Side-chain replacements in an antibody Fv against a Bacteroidota four helix bundle protein

The target was a four helix bundle protein from Bacteroidota: MEKIEFIKQFKNRTKKLSVDIILMYNTLKKTEATKVIGYQIIKSATSTAANYRASCISRSKKEFYSKISITVEEADETVFWLEILRDSELASRKIIDPLLKEAEEIVKVVSKARKNTSFD

The starting Fv, numbered sequentially along each chain, was: VH: QVQLVQSGAEVKKPGASVKVSCKAFGYTNDDNLVHWVRQAPGQGLEWVGWILVIINLTRYAQKFQGRVTMTRDTSISTAYMELSRLRSDDTAVYYCARRNRRGRYAMSSWGQGTMVTVSS VL: DIQMTQSPSSVSASVGDRVTIACQASQYIDDYLNWYQQRPGKAPQLLIYKASNLASGVPSRFSGSGSGTDFTLTINSLQPEDFATYYCQQYYSTPYTFGGGTKLEIK

A model of the two together, with the target as the first chain:
Amino acid sequence: MEKIEFIKQFKNRTKKLSVDIILMYNTLKKTEATKVIGYQIIKSATSTAANYRASCISRSKKEFYSKISITVEEADETVFWLEILRDSELASRKIIDPLLKEAEEIVKVVSKARKNTSFD
Amino acid sequence: QVQLVQSGAEVKKPGASVKVSCKAFGYTNDDNLVHWVRQAPGQGLEWVGWILVIINLTRYAQKFQGRVTMTRDTSISTAYMELSRLRSDDTAVYYCARRNRRGRYAMSSWGQGTMVTVSS
Amino acid sequence: DIQMTQSPSSVSASVGDRVTIACQASQYIDDYLNWYQQRPGKAPQLLIYKASNLASGVPSRFSGSGSGTDFTLTINSLQPEDFATYYCQQYYSTPYTFGGGTKLEIK
């Protein structure tokens, strides 16, 4: 897969996860707990997508490393909140597990991109 | 960079209760989950439960259900674990542990431990 | 509850040796497994998260592998500071159970 086509597809992938999380949140019973967790997870998921896009227009390896590092952190935060929803039983494993697997794959991809960045 | 400082050692009689504190120092505005783990003398680690600090949401291991209560006071960055109806086999070091930062680390910061001795 | 079985319970080794510690889950846990090191009189410290990822500041002589039910921690070229007790922990579902520990002693 060409690098440009991969980047286009991965931008769409992070956006799709954000949308899927919003749709999942809309299915939850609204309590103080689910509202607070929902705010946190939607923020981290959309921040993942936004920071990935920003990393793709970086002007230096140092700038890319900085922006992809934020992307890794926000993607990992999304994984954390999905784990909390699952383990608190505020959402079913059937609903959460596909989202959790996708979020974990996004973390893996962006972590590799950060690791492969050299500063010579 | 979060440092966790726990309350001092306690000696209790069977049937009493103990309340252990875990105060966070340093940059703490993003740590939302506090685990409690215990270790009997010469024995392995045992997970007691967690509290999600931001919303006072808890999960306990079944063996402690009904005897353990985890709470927090966000105004002083302190989490608490109270164990009631103490027995001699509750003698252990009780640790708190946190996920301090966004990242992949489940229990990346640990308190120094609080020895609780239950003896007649 | 998911039971975590570690083997061996203790091992004697010399500085420079290679040591492998096993951890087996009673059911499928994917790769949701952490490894901790506990030096005598100290709190545990995270070594490996999600089966194979080194925590920040952990020397590269440590490595983790496995998925499903069978996991290993490997220490290459053992150093004096590595004599400690090692615990695996699953976080697939609550309660987040630990293995029984493996005590690594100097020969």

All structures and binding outcomes described here were computed predictions rather than measurements.

The first mutant, heavy-chain L57→I in CDR-H2, ranked worse than the starting design. Leucine had grazed target S88 and L90, and isoleucine added only a faint touch on target A33. Elsewhere, heavy-chain R101 gained a salt bridge to target E77, while light-chain K50 stopped packing against target E104. This exchange did not clearly explain the decline, and the start remained the working design.

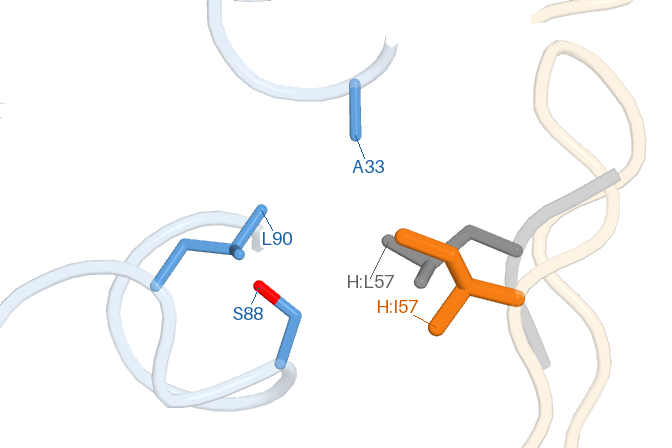
Heavy-chain L57→I is shown with target A33, S88 and L90, the old side chain in gray, the new in orange and target residues in blue. Dashes in these pictures mark polar contacts in a single prediction; the description keeps to bonds found in a majority of the models.

Heavy-chain L57→Y + R59→G + R102→K + light-chain T94→V was predicted to bind far worse and could not be placed reliably on the target. Heavy-chain R59 and R102 had formed salt bridges with target E89 and E74, respectively, and R59 had also hydrogen-bonded to the backbone of target D87. Glycine could replace neither bond of R59, a plausible cost, although the combination did not isolate it.

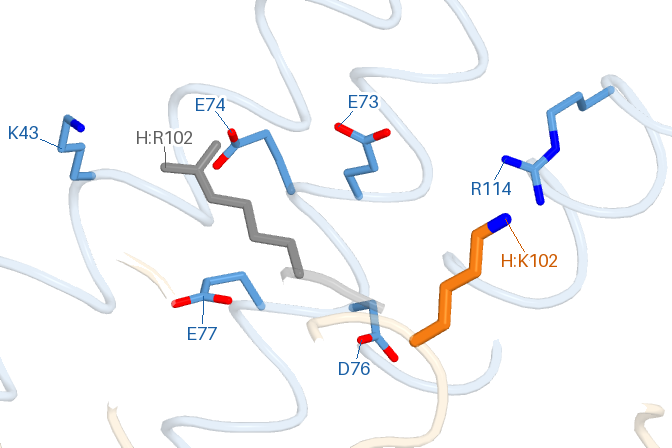
Heavy-chain R102→K is overlaid on the earlier pose, with target K43, E73, E74, D76, E77 and R114.

Alone, heavy-chain L57→Y also ranked far worse. Tyrosine rested against target S88 and hydrogen-bonded to its backbone, and CDR-H3 gained contacts, but light-chain K50 again lost its packing on target E104. The contacts left the size of the drop unexplained. Leucine, which may simply have fitted this edge better than a branched or aromatic substitute, was retained.

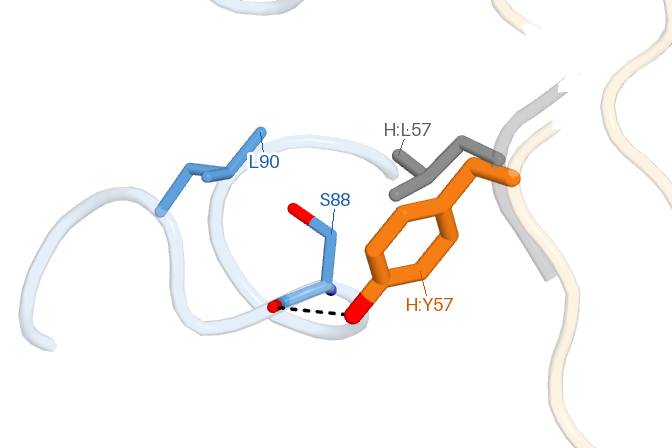
Heavy-chain L57→Y appears beside target S88 and L90.

Heavy-chain G103→V in CDR-H3 was inferior by the score. The glycine backbone had hydrogen-bonded to target D76, whereas valine made no lasting contact. A β-branched residue permits fewer backbone conformations than glycine and may have reshaped the loop.

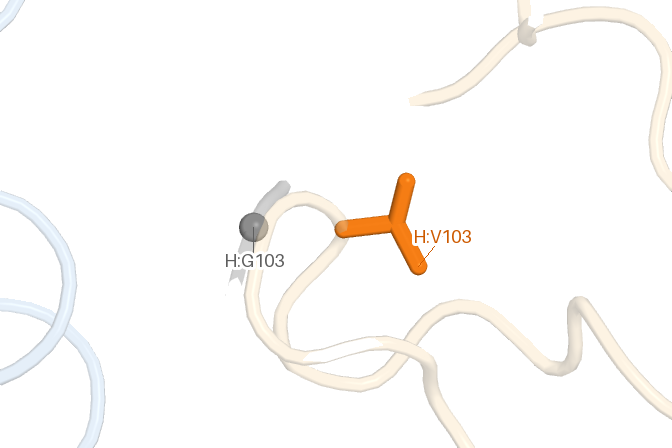
Heavy-chain G103→V is shown with the old binder overlaid on the new pose.

Heavy-chain G103→Y ranked about level with the working design and was not adopted. It too gave up the bond to target D76, so that loss alone could not account for the valine result. Here heavy-chain R104 gained packing against target V79, and heavy-chain Y105 reached target F80 and E83, perhaps offsetting contacts lost in both chains.

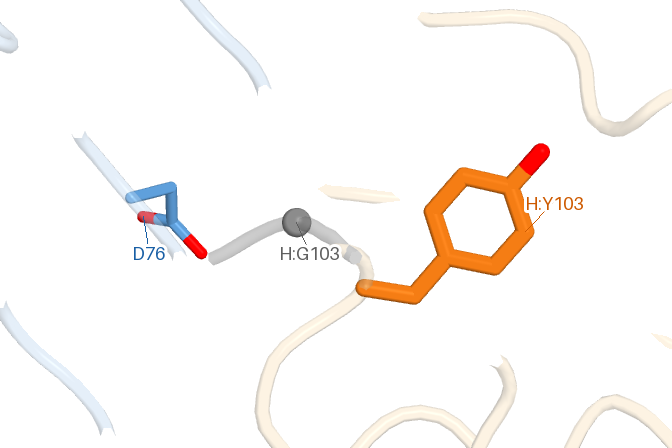
Heavy-chain G103→Y is drawn with target D76.

Predicted binding was far worse for heavy-chain N32→L + L33→F + W50→Y + light-chain S93→F, and no dependable pose emerged. Heavy-chain L33 had lain against target F80 and I84, and heavy-chain W50 against target D87 and S88, while the other two positions had made little contact. Disturbed packing was therefore a reasonable but unproven explanation.

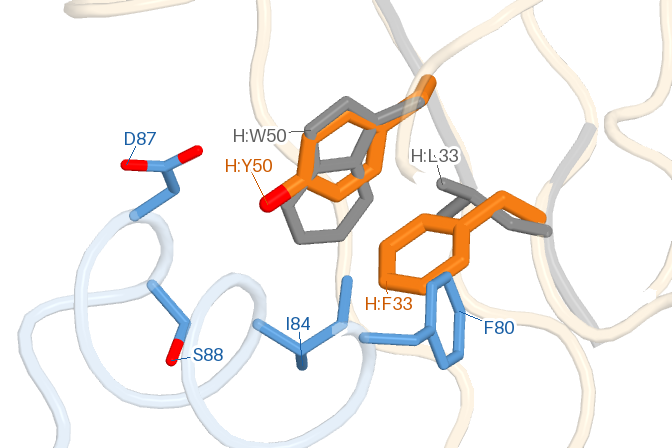
Heavy-chain L33→F + W50→Y is overlaid on the earlier pose, with target F80, I84, D87 and S88.

The single replacement heavy-chain L33→Y in CDR-H1 was far inferior by the score, and its placement was likewise uncertain. The hydrophobic patch at target F80 and I84 probably accommodated leucine but left too little room for an aromatic ring, a reading consistent with the preceding phenylalanine mutant.

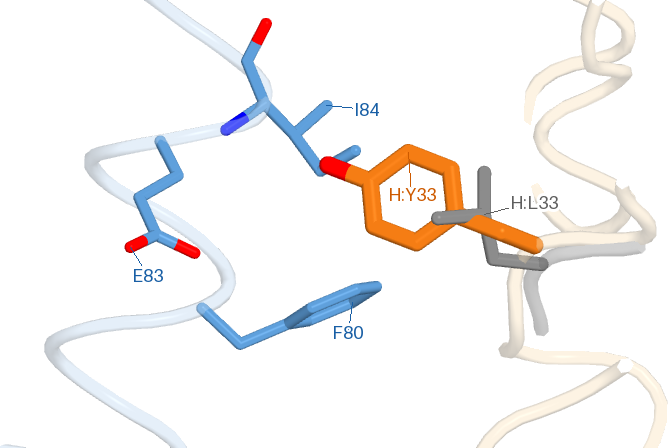
Heavy-chain L33→Y is superimposed on the earlier pose, near target F80, E83 and I84.

Heavy-chain V34→I in CDR-H1 ranked better and entered the working design. Neither residue touched the target consistently, but salt bridges appeared from heavy-chain R99 to target E83 and from heavy-chain R101 to target E77. The extra methylene may have adjusted packing within the antibody and thereby positioned CDR-H3. The E77 bridge had also appeared in inferior mutants, so it was unlikely to be the whole explanation.

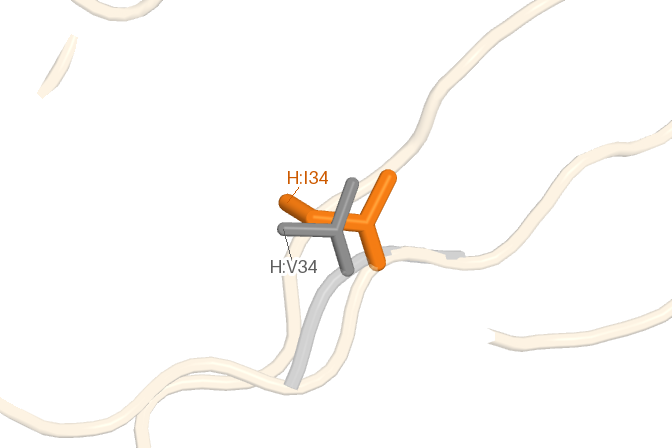
Heavy-chain V34→I is shown with no target residue near enough to draw.

Heavy-chain I55→V + R99→M + R104→Y + light-chain Y32→T was predicted to bind far worse, with no reliable complex. Heavy-chain I55 had covered target A33, V36 and I37, the two arginines had engaged target D76, F80 and E83, and light-chain Y32 had hydrogen-bonded to target E104. Shortening two contacting side chains while removing positive charges from an acidic interface probably cost too much, though individual effects were unresolved.

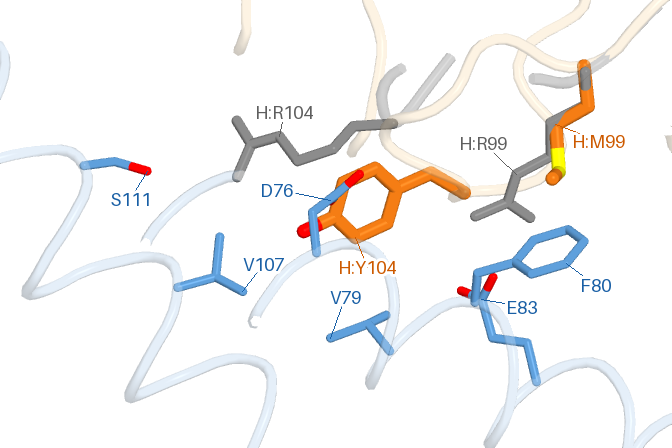
Heavy-chain R104→Y + R99→M is overlaid on the earlier pose, with target D76, V79, F80, E83, V107 and S111.

Heavy-chain D31→I in CDR-H1 was superior by the score and was carried forward. Aspartate had packed against target W81, whereas isoleucine held no steady contact, so new packing did not explain the gain. Removing a negative charge near an acidic target face may have relieved repulsion.

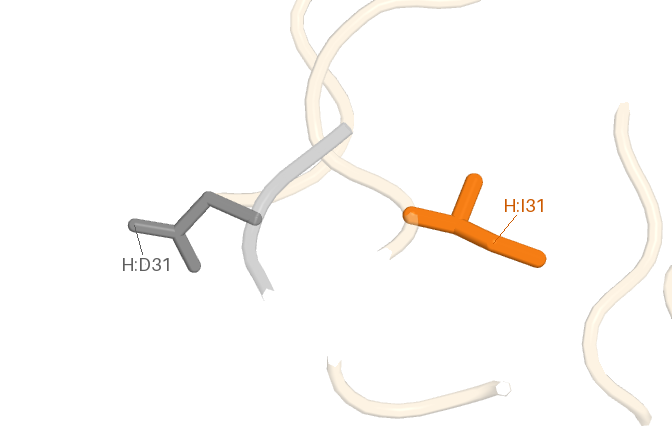
Heavy-chain D31→I is shown with the old binder superimposed on the new pose.

With light-chain Y96→F in CDR-L3, the design ranked far worse. Deleting the hydroxyl removed a hydrogen bond to target D87, which the ring now only brushed. Despite some new CDR-H3 contacts, heavy-chain L33 lost target I84 and heavy-chain R99 lost its bridge to target E83. In this background, the hydroxyl may have helped to seat the wider interface.

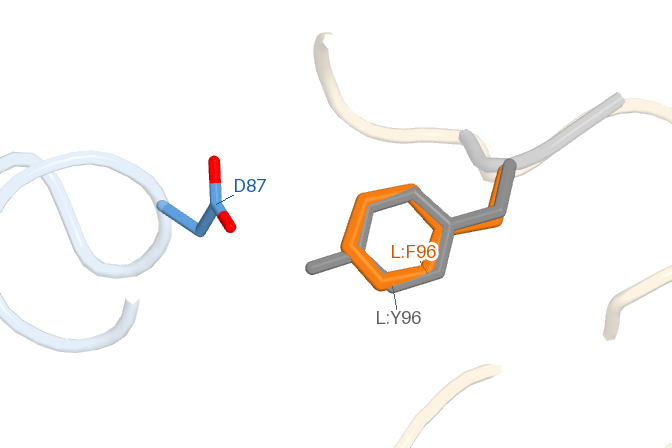
Light-chain Y96→F appears beside target D87.

Heavy-chain R101→Y + Y105→N + light-chain D30→S + T94→V was predicted to bind worse. Heavy-chain Y101 still lay against target E77 but lacked arginine's salt bridge there, its hydrogen bond to target Q40 and its packing on target F80. Heavy-chain N105 gave up target D76 and V79, and light-chain S30 lost a salt bridge to target K101. Any of these losses could have contributed.

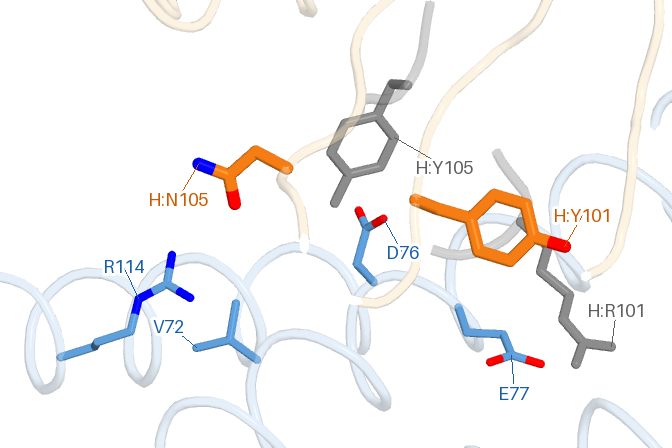
Heavy-chain R101→Y + Y105→N is shown with target V72, D76, E77 and R114, the old binder overlaid on the new pose.

By itself, light-chain T94→V in CDR-L3 left the ranking essentially unchanged and was not kept. The similarly shaped threonine and valine both packed against target D87. The hydroxyl thus seemed dispensable, and the preceding decline more likely arose from the other replacements.

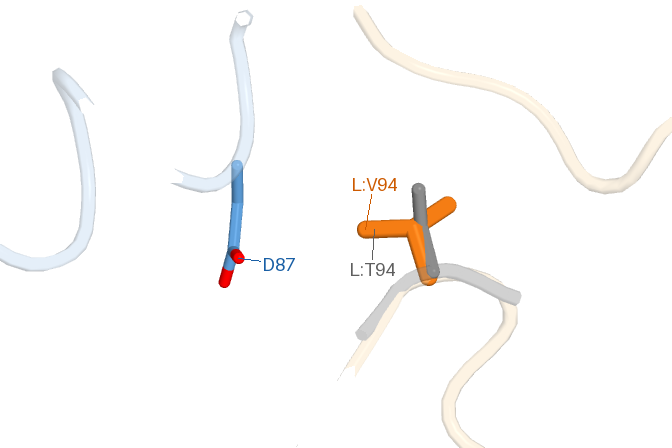
Light-chain T94→V is drawn with target D87.

Heavy-chain I54→L in CDR-H2 was inferior by the score. Isoleucine had only skimmed target V36 and Q40, while leucine packed against both and against target W81. However, heavy-chain R102 lost a salt bridge to target E73, suggesting that closer local packing came at a cost elsewhere.

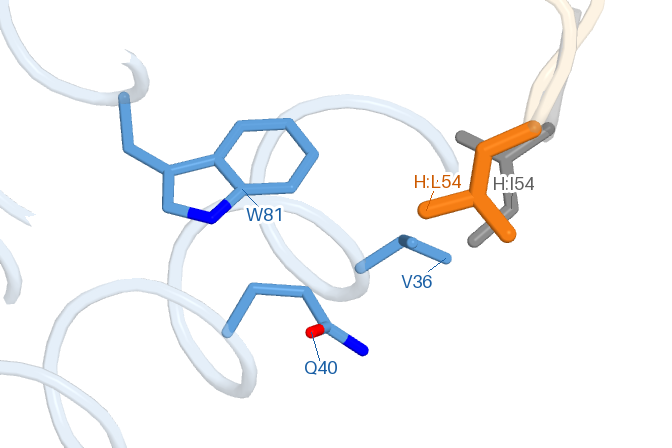
Heavy-chain I54→L appears with target V36, Q40 and W81.

Heavy-chain I31→N + V53→P + R101→Y + light-chain Y96→F was predicted to bind better and became the working design. Heavy-chain N31 restored contact with target W81 without restoring a negative charge. Heavy-chain Y101 lay against target E77 and F80, without arginine's polar bonds, and light-chain F96 packed against target D87. Heavy-chain P53, like valine, made no steady contact but may have stiffened CDR-H2, where R59 gained packing on target E89. No single replacement could be credited, and since both aromatic replacements had occurred in inferior mutants, their effects apparently depended on context.

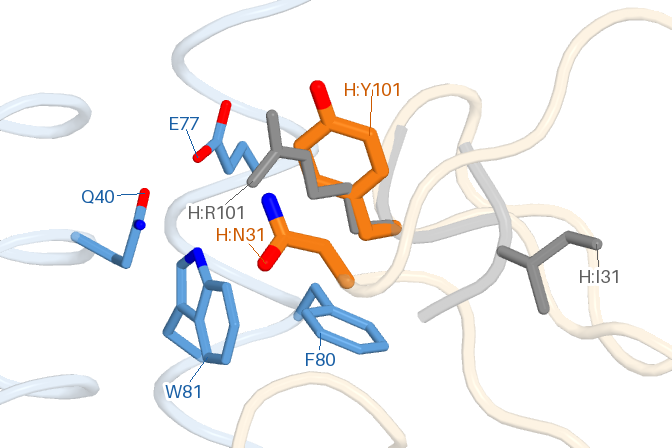
Heavy-chain R101→Y + I31→N is shown with target Q40, E77, F80 and W81.

Heavy-chain R104→H in CDR-H3 ranked far worse and was discarded. Arginine had only grazed target D76, whereas histidine settled against target V79. Heavy-chain Y105 gained contacts with target E83 and D87, but heavy-chain R99 lost its bridge to E83, and heavy-chain L52 and R59 lost packing on target F80 and S88, respectively. Arginine may have contributed through longer-range attraction or loop shape.

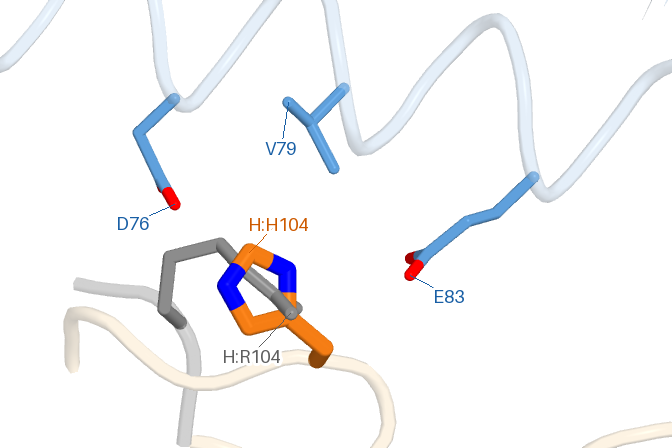
Heavy-chain R104→H is shown with target D76, V79 and E83, the old binder overlaid on the new pose.

The best design overall carried heavy-chain D31→N + V34→I + V53→P + R101→Y + light-chain Y96→F. It ranked far better than the start, and its interface was predicted with confidence.

Its sequence was: VH: QVQLVQSGAEVKKPGASVKVSCKAFGYTNDNNLIHWVRQAPGQGLEWVGWILPIINLTRYAQKFQGRVTMTRDTSISTAYMELSRLRSDDTAVYYCARRNYRGRYAMSSWGQGTMVTVSS VL: DIQMTQSPSSVSASVGDRVTIACQASQYIDDYLNWYQQRPGKAPQLLIYKASNLASGVPSRFSGSGSGTDFTLTINSLQPEDFATYYCQQYYSTPFTFGGGTKLEIK

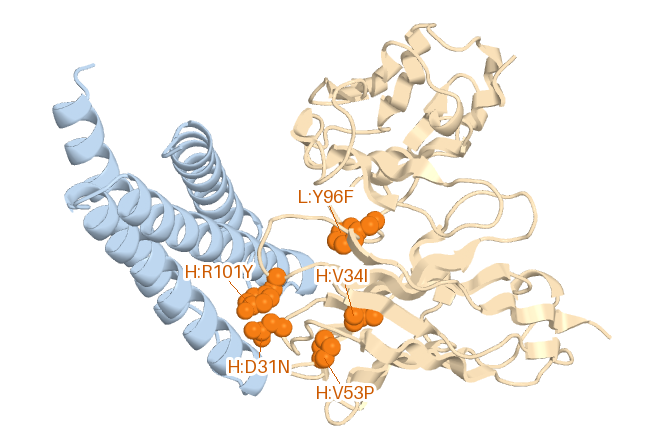
The final complex is shown with the target in pale blue, the binder in pale orange and side chains that differ from the start as orange spheres.

The predictions favored a closely fitted hydrophobic center bordered by complementary charges. Aliphatic heavy-chain L33 and L52 covered target F80, W81 and I84, assisted by neutral heavy-chain N31 and Y101, while heavy-chain I55 covered target A33, V36 and I37. The target's acids were matched by heavy-chain arginines: R59 for target E89, R99 for target E83, and R102 for target E73, E74 and E77. Aromatic heavy-chain W50 and light-chain F96, with threonine or valine at light-chain 94, met target D87. Light-chain D30 paired with target K101, light-chain Y32 and K50 engaged target E104, and the backbones of light-chain Y91 and Y92 hydrogen-bonded to target R86 and R93.

Around these contacts, the predictions preferred isoleucine at heavy-chain 34 and 54, leucine at heavy-chain 57, arginine at heavy-chain 104 and an uncharged residue at heavy-chain 31. They disfavored an aromatic ring at heavy-chain 33, valine at heavy-chain 103, combinations that removed heavy-chain R59 or R99, and loss of the light-chain Y96 hydroxyl on its own. Added local packing was generally not favored when established contacts elsewhere were lost with it.